# Nanobody mutations against a PaaI family thioesterase

The target is a PaaI family thioesterase from Actinomycetes.

Target sequence: MAGLDFLRAIRDGELPPAPISSPMLMRLEEVDDGRVAFSCEPDESLANPLGSVHGGVMCTILDSALGCAAHSTLPVGVGYTSIEIKVSYLRPVQFGAGKLTAIGTVTKRGRRVIFAEGEVLDADGNVVAAASSSLLVFPIT

Starting nanobody, numbered sequentially along the chain: EVQLVESGGGLVQAGESLRLSCAASGSISSILVTGWYRQPPGKQREGVAAITKNGNTYYAESVKGRFAISKANAKNTVYLQMNSLRPEDTAVYYCKVQLLSGDYWGQGTQVTVSS

This is the structural model for those sequences.
């Protein structure tokens, strides 16, 4: 299955989501060639010790959005893996403050490495986190 | 350090279109997201649409498919194209930009949609 078709099948419920989606309260919402959006509605299970949404939640939903954005560009028989992701936390996020939207976009489709960038927006339209990632591309035997 | 000038509001009939503009000046290279917000009569301000530094767009469900946000980087201007307007879209529309240093708001522009 080409990456775009595979991800659209997950979005449409034709294939199961990645198992991490359940514990992270996230869902694949939009899939286009080189662009993917996830939603997340954090509850108290995702809180840090100070009562705000754990920073690892931003890392997870951004890694999923950027990685799936890269995956959406790949043909059948080609795999990928994240080499690096850098996340900047721009505003604290409280649980119960509404839906988070993580949007990832491919910025460069290199032969061996794909580069992607993304942001998390809160329900008020503020950017609460931003990320960049590089992903290794390889044939699957 | 960012100044915002909104324009394009007015009185229109239901089903018509308007295009709002938000022209930004000052330290605009540090803007993370530009958003449009609206405050209907007697109600709280609500988010309408946003466009991020990377060009990603976001829409409130009530305007999805009818409104389109875009930016013209050469003019440092963000647009809100409002199609198929309804009386419930009547509000003061505000432009907001987010920087690391904080948020900056425009003065607002009135949009009135008569039936």

All structures and binding outcomes here are computer predictions, not measurements.

## Candidate 1

Problem: Ala50 to Arg, Lys53 to Tyr and Asn56 to Asp are combined in the binder's CDR2. Is the set predicted to raise affinity, lower it or leave it unchanged?

Solution: It lowers predicted affinity sharply, and no reliable binding pose emerges. In the parent, here the starting design, Ala50 and Lys53 only graze the target, while Asn56 rests on target Ile103 and hydrogen-bonds to target Thr105 and Glu119. An aspartate could repel that glutamate, but the three mutations cannot be judged separately.

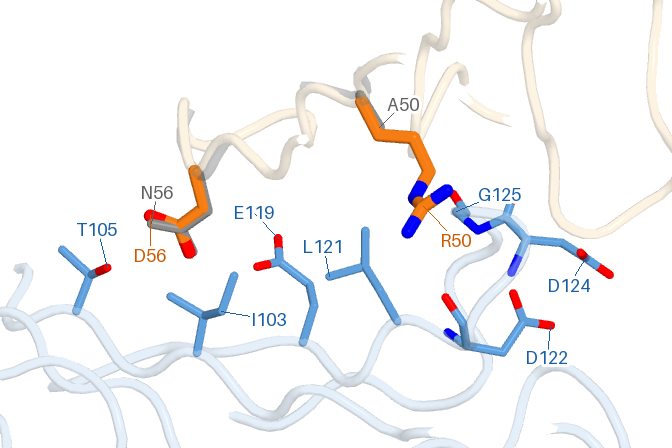
Asn56 to Asp and Ala50 to Arg are laid onto the parent's pose near target Ile103, Thr105, Glu119 and Leu121, with old side chains gray, new ones orange and target residues blue. The close-ups each come from a single predicted structure, whose polar contacts are dashed; the text follows the consensus of the predictions, so the two can differ.

## Candidate 2

Problem: Would discarding the combination of Lys53 to His, Thr57 to Ile (both CDR2) and Leu100 to Trp (CDR3) mean missing a better binder?

Solution: No, predicted binding declines steeply, leaving no trustworthy pose. All three original residues make only glancing contact: Lys53 with target Glu119, Thr57 with target Arg35 and Ile103, and Leu100 with target Leu90. Such light contacts do not explain the loss.

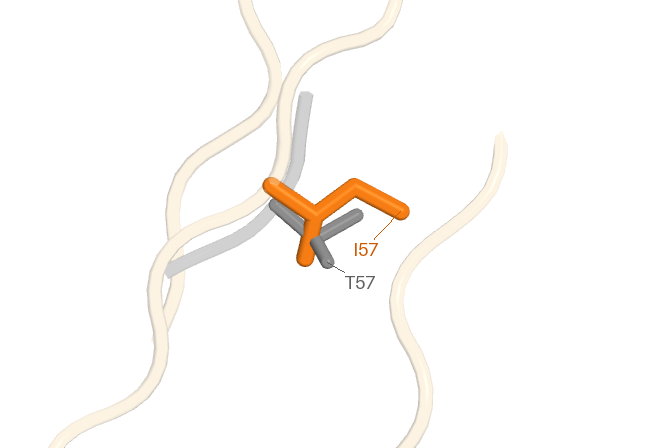
Thr57 to Ile is shown, with no target residue near enough to draw.

## Candidate 3

Problem: How does Val33 to Trp, in CDR1, alter recognition of the target?

Solution: Predicted recognition becomes far worse. Val33 sits against target Val127, whereas the tryptophan variant cannot be placed with confidence. The large indole ring probably has no room beside this target loop.

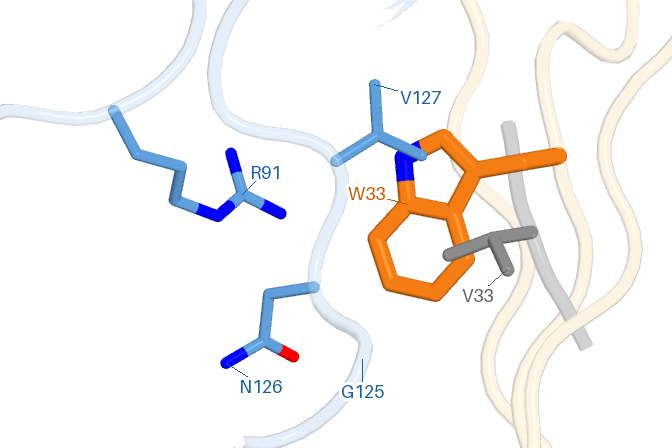
Val33 to Trp is shown beside target Arg91, Gly125, Asn126 and Val127.

## Candidate 4

Problem: Is the Asn54 to Leu variant, altered in CDR2, predicted to be the better binder?

Solution: Yes, it is predicted better and becomes the parent. Asn54 touches and hydrogen-bonds to target Glu119; leucine instead lies across target Glu117, Gly118 and Glu119. Glycine leaves the strand's surface open, and glutamates have nonpolar stems, so broader packing plausibly outweighs both the lost bond and a second one lost between binder Asn56 and target Thr105.

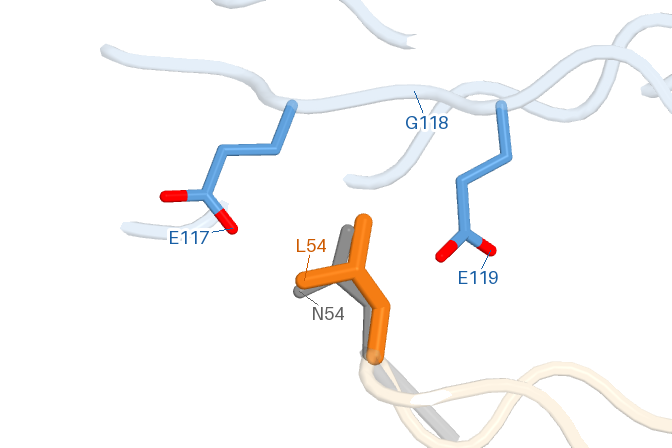
Asn54 to Leu is shown against target Glu117, Gly118 and Glu119.

## Candidate 5

Problem: Categorise Val33 to Ala, in CDR1, by its expected effect on affinity.

Solution: It is predicted to be strongly affinity-enhancing and is carried forward. Where valine presses on target Val127, alanine just brushes Gly125 and Val127. Binder Tyr58 gains packing on target Gly125, while binder Tyr37 loses its hydrogen bond to the backbone of target Asp124. Together with the tryptophan result, this suggests a tight spot where a small residue lets the surfaces settle together.

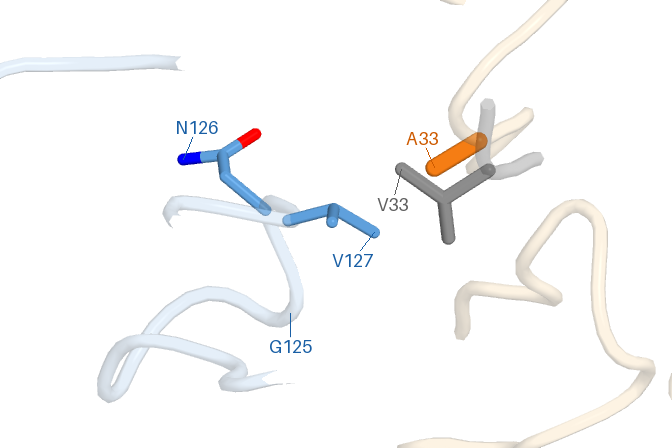
Val33 to Ala is shown beside target Gly125, Asn126 and Val127.

## Candidate 6

Problem: If Asp103 to Gly, in CDR3, is left off the panel, is a better binder overlooked?

Solution: No, it is expected to bind far worse. Asp103 forms a salt bridge with target Arg91, and glycine keeps no stable contact. Binder Lys96 also loses its hydrogen bond to target Asn126, and binder Gln98 trades packing on target Arg91 for Val127. The charge pair appears to organise its neighbours.

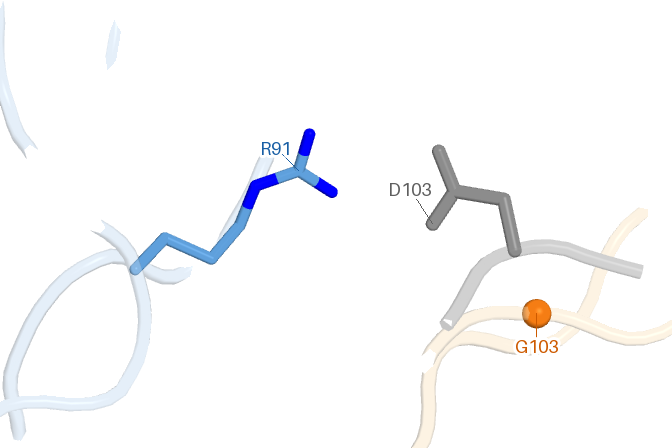
Asp103 to Gly is shown with target Arg91.

## Candidate 7

Problem: What does Asp103 to Thr do to recognition?

Solution: Modelled recognition worsens. The salt bridge gives way to a faint contact with target Arg91, and binder Gln98 again stops packing on that arginine. Threonine is polar but neutral, so both replacements point to the value of a negative charge here.

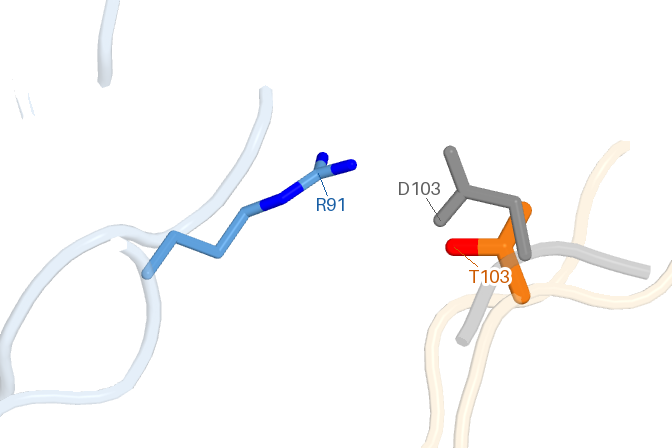
Asp103 to Thr is shown with target Arg91.

## Candidate 8

Problem: Is Asn56 to Phe, in CDR2, predicted to outperform the parent?

Solution: No, it is predicted worse. Asn56 contacts target Ile103 and hydrogen-bonds to target Glu119. Phenylalanine covers Ile103, Thr105 and Glu119 but cannot supply that bond. The added packing apparently does not repay covering a carboxylate while removing one of its partners.

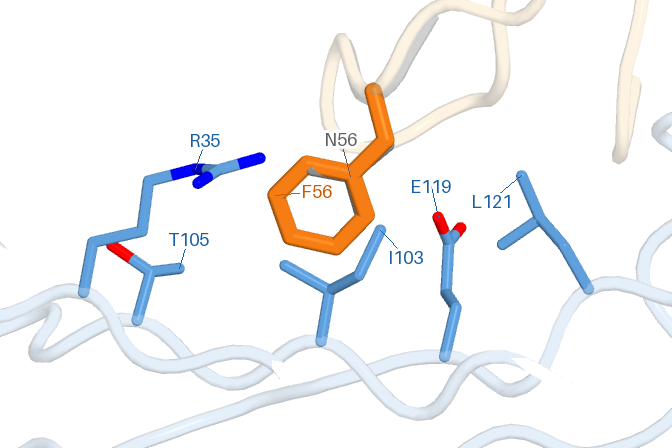
Asn56 to Phe is shown among target Arg35, Ile103, Thr105, Glu119 and Leu121.

## Candidate 9

Problem: Is Gln98 to Gly, in CDR3, affinity-enhancing, affinity-reducing or affinity-neutral?

Solution: It is predicted to be affinity-reducing. Gln98 lies against target Arg91 and Asn126 and hydrogen-bonds to the backbone of target Val127. Glycine retains only a trace of contact with Arg91, so the loss probably reflects both the missing bulk and the missing amide.

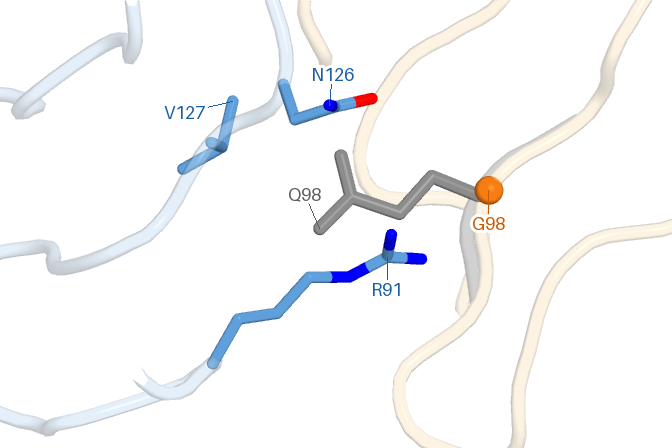
Gln98 to Gly is shown near target Arg91, Asn126 and Val127.

## Candidate 10

Problem: Would dropping Lys96 to Leu, in CDR3, sacrifice a better binder?

Solution: No, computed binding declines. Lys96 hydrogen-bonds to target Asn126, despite sitting near the like charge of target Arg91. Leucine removes that charge but scarcely reaches Asn126. Binder Tyr37 picks up a hydrogen bond to Asn126, and binder Gln98 shifts its packing from Asn126 to target Val127. The lysine's bond seems worth more than these adjustments and any relief from repulsion.

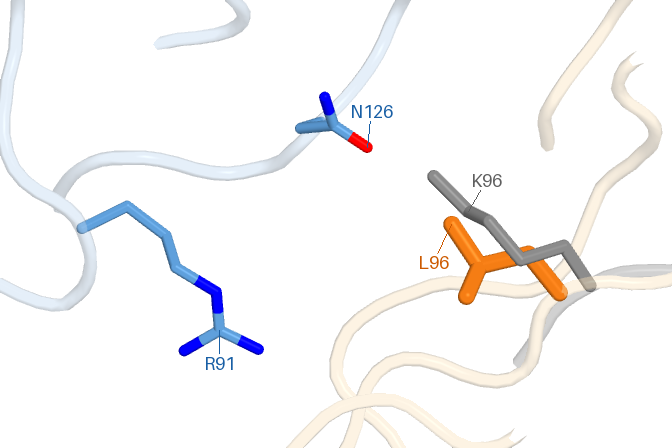
Lys96 to Leu is shown near target Arg91 and Asn126.

## Candidate 11

Problem: How does Gln98 to Ile affect the way the binder recognises the target?

Solution: Predicted recognition is much worse, and the binder adopts a different pose. In place of glutamine's contacts with target Arg91, Asn126 and Val127, isoleucine meets target Leu136 and Phe138. A branched hydrocarbon cannot hydrogen-bond to the backbone, which may be why the original arrangement is lost.

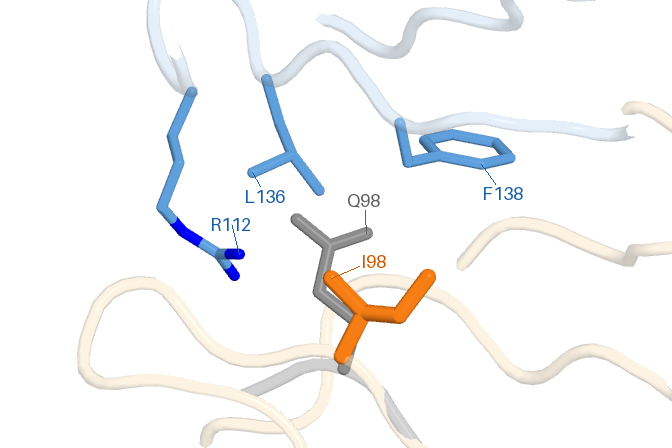
Gln98 to Ile is shown with the old binder laid onto the new pose, near target Arg112, Leu136 and Phe138.

## Candidate 12

Problem: Do Thr52 to Ile, Tyr58 to Phe (both CDR2) and Gln98 to Arg (CDR3) together give a better predicted binder?

Solution: No, the candidate is predicted far worse and has no dependable pose. Thr52 hydrogen-bonds to target Glu119 and nestles against Glu119, Leu121 and Val127, while Tyr58 leans on target Asp124 and Gly125. Isoleucine lacks threonine's hydroxyl, and replacing Gln98 with arginine could crowd positive charge beside target Arg91. Either may contribute, but neither is isolated.

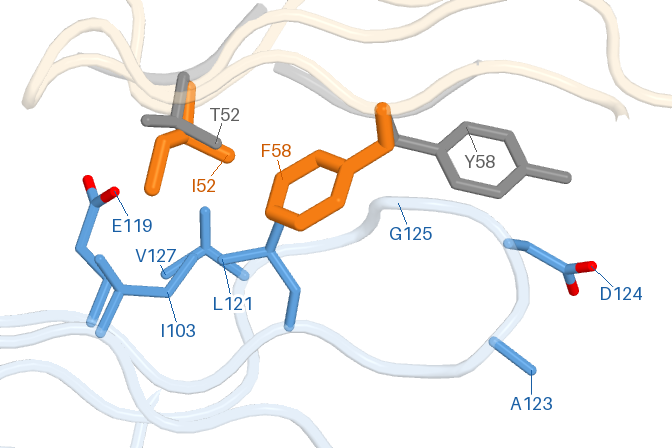
Tyr58 to Phe and Thr52 to Ile are laid onto the parent's pose near target Glu119, Leu121, Asp124, Gly125 and Val127.

## Candidate 13

Problem: Categorise the expected effect of Gln98 to Leu on affinity.

Solution: It is predicted to be strongly affinity-reducing. As with isoleucine, the pose changes, and the side chain leaves target Arg91, Asn126 and Val127 for Leu136 and Phe138. Glycine, isoleucine and leucine all lack glutamine's amide, suggesting that bulk alone cannot hold this site.

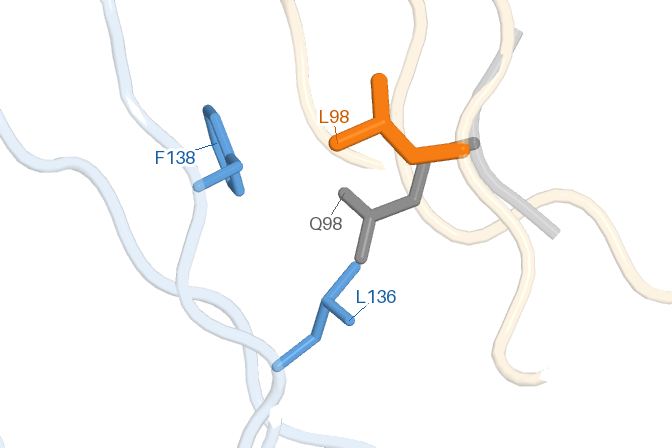
Gln98 to Leu is shown with the old binder laid onto the new pose, near target Leu136 and Phe138.

## Candidate 14

Problem: Would setting aside the combination of Ile28 to Val (CDR1), Lys53 to Arg and Tyr58 to Asn (both CDR2) mean missing a better binder?

Solution: Yes, it is predicted to bind better and becomes the parent. Position 28 makes no lasting contact in either form, and position 53 still only skims target Glu119. Asn58 keeps tyrosine's packing on target Gly125 but not on Asp124, and binder Leu54 loses a backbone hydrogen bond to Glu119. These contacts do not explain the gain, which belongs to the set as a whole.

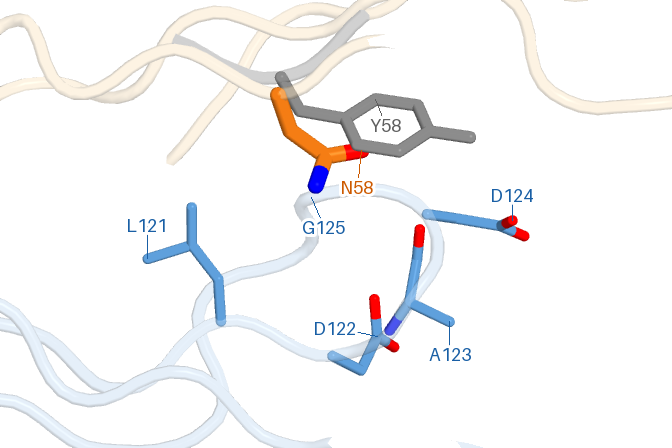
Tyr58 to Asn is shown beside target Leu121 through Gly125.

## Candidate 15

Problem: How does Thr52 to Tyr, in CDR2, change recognition?

Solution: Modelled recognition deteriorates greatly. Tyrosine keeps contact with target Leu121 and Val127 and adds packing and a backbone hydrogen bond at Gly125, but gives up threonine's hold on Glu119. Binder Leu54 also stops packing on Glu119, Asn56 loses its bond to it, and Ala50 leaves Gly125.

New links form, a salt bridge from binder Arg53 to target Glu117 and a hydrogen bond from binder Asn56 to target Arg35, without compensating. The larger ring probably pushes CDR2 away from Glu119.

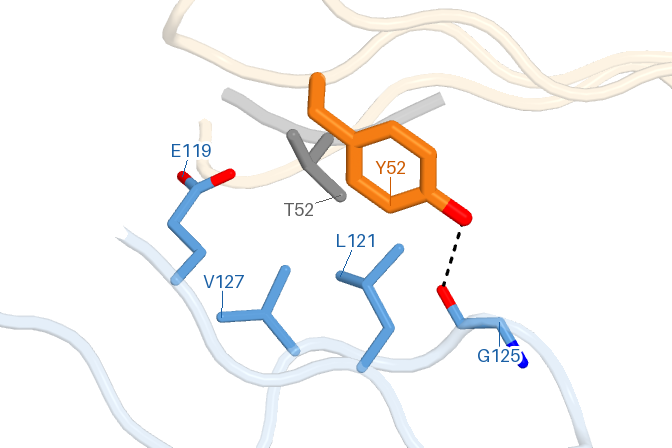
Thr52 to Tyr is shown among target Glu119, Leu121, Gly125 and Val127.

## Candidate 16

Problem: Is a variant carrying Leu32 to Pro (CDR1), Thr52 to Pro and Leu54 to Arg (both CDR2) predicted to beat the parent?

Solution: No, it is predicted far worse, with no credible pose. In the parent, Leu32 rests on target Leu90, Thr52 bonds to target Glu119, and Leu54 covers target Glu117 through Glu119. Prolines may distort the loops, and arginine replaces a favourable leucine, but their separate effects are unknown.

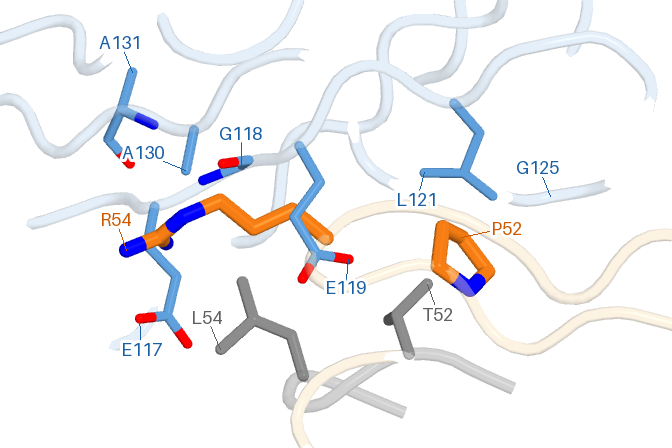
Leu54 to Arg and Thr52 to Pro are laid onto the parent's pose near target Glu117, Gly118, Glu119 and Leu121.

## What the target wants

Candidate 14 is the best overall, predicted to bind far better than the start, with a confidently modelled interface. It carries Ile28 to Val, Val33 to Ala, Lys53 to Arg, Asn54 to Leu and Tyr58 to Asn.

Final sequence: EVQLVESGGGLVQAGESLRLSCAASGSVSSILATGWYRQPPGKQREGVAAITRLGNTNYAESVKGRFAISKANAKNTVYLQMNSLRPEDTAVYYCKVQLLSGDYWGQGTQVTVSS

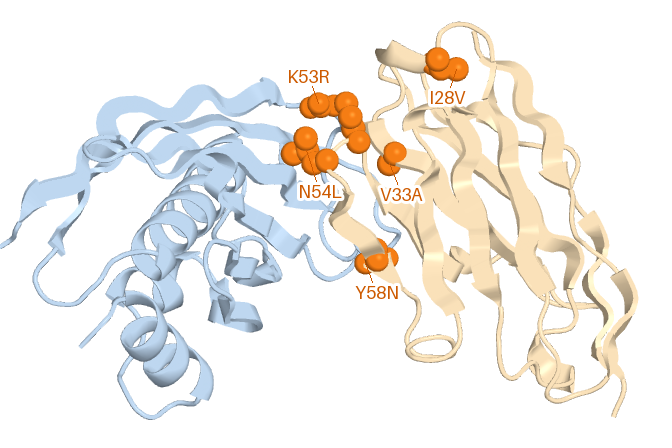
The final complex shows the target in pale blue, the binder in pale orange and side chains that differ from the start as orange spheres.

Along the target's strands, the predictions favour compact hydrogen-bonding partners for Glu119, supplied by binder Thr52 and Asn56, with the nonpolar binder Leu54 lying over target Glu117 through Glu119.

At the target's loops, they favour a negative charge at binder position 103 facing target Arg91, lysine at 96 bonding to target Asn126, and glutamine at 98 reaching the backbone of target Val127. Binder position 33 does best small. Binder Leu32 and Leu100 add packing on target Leu90, Tyr37 on Asp124, and Ala50 and Asn58 on Gly125, though none of these positions is tested alone.

The predictions argue against large aromatic rings at binder positions 33, 52 and 56, neutral replacements for Asp103, and nonpolar replacements for Lys96 or Gln98.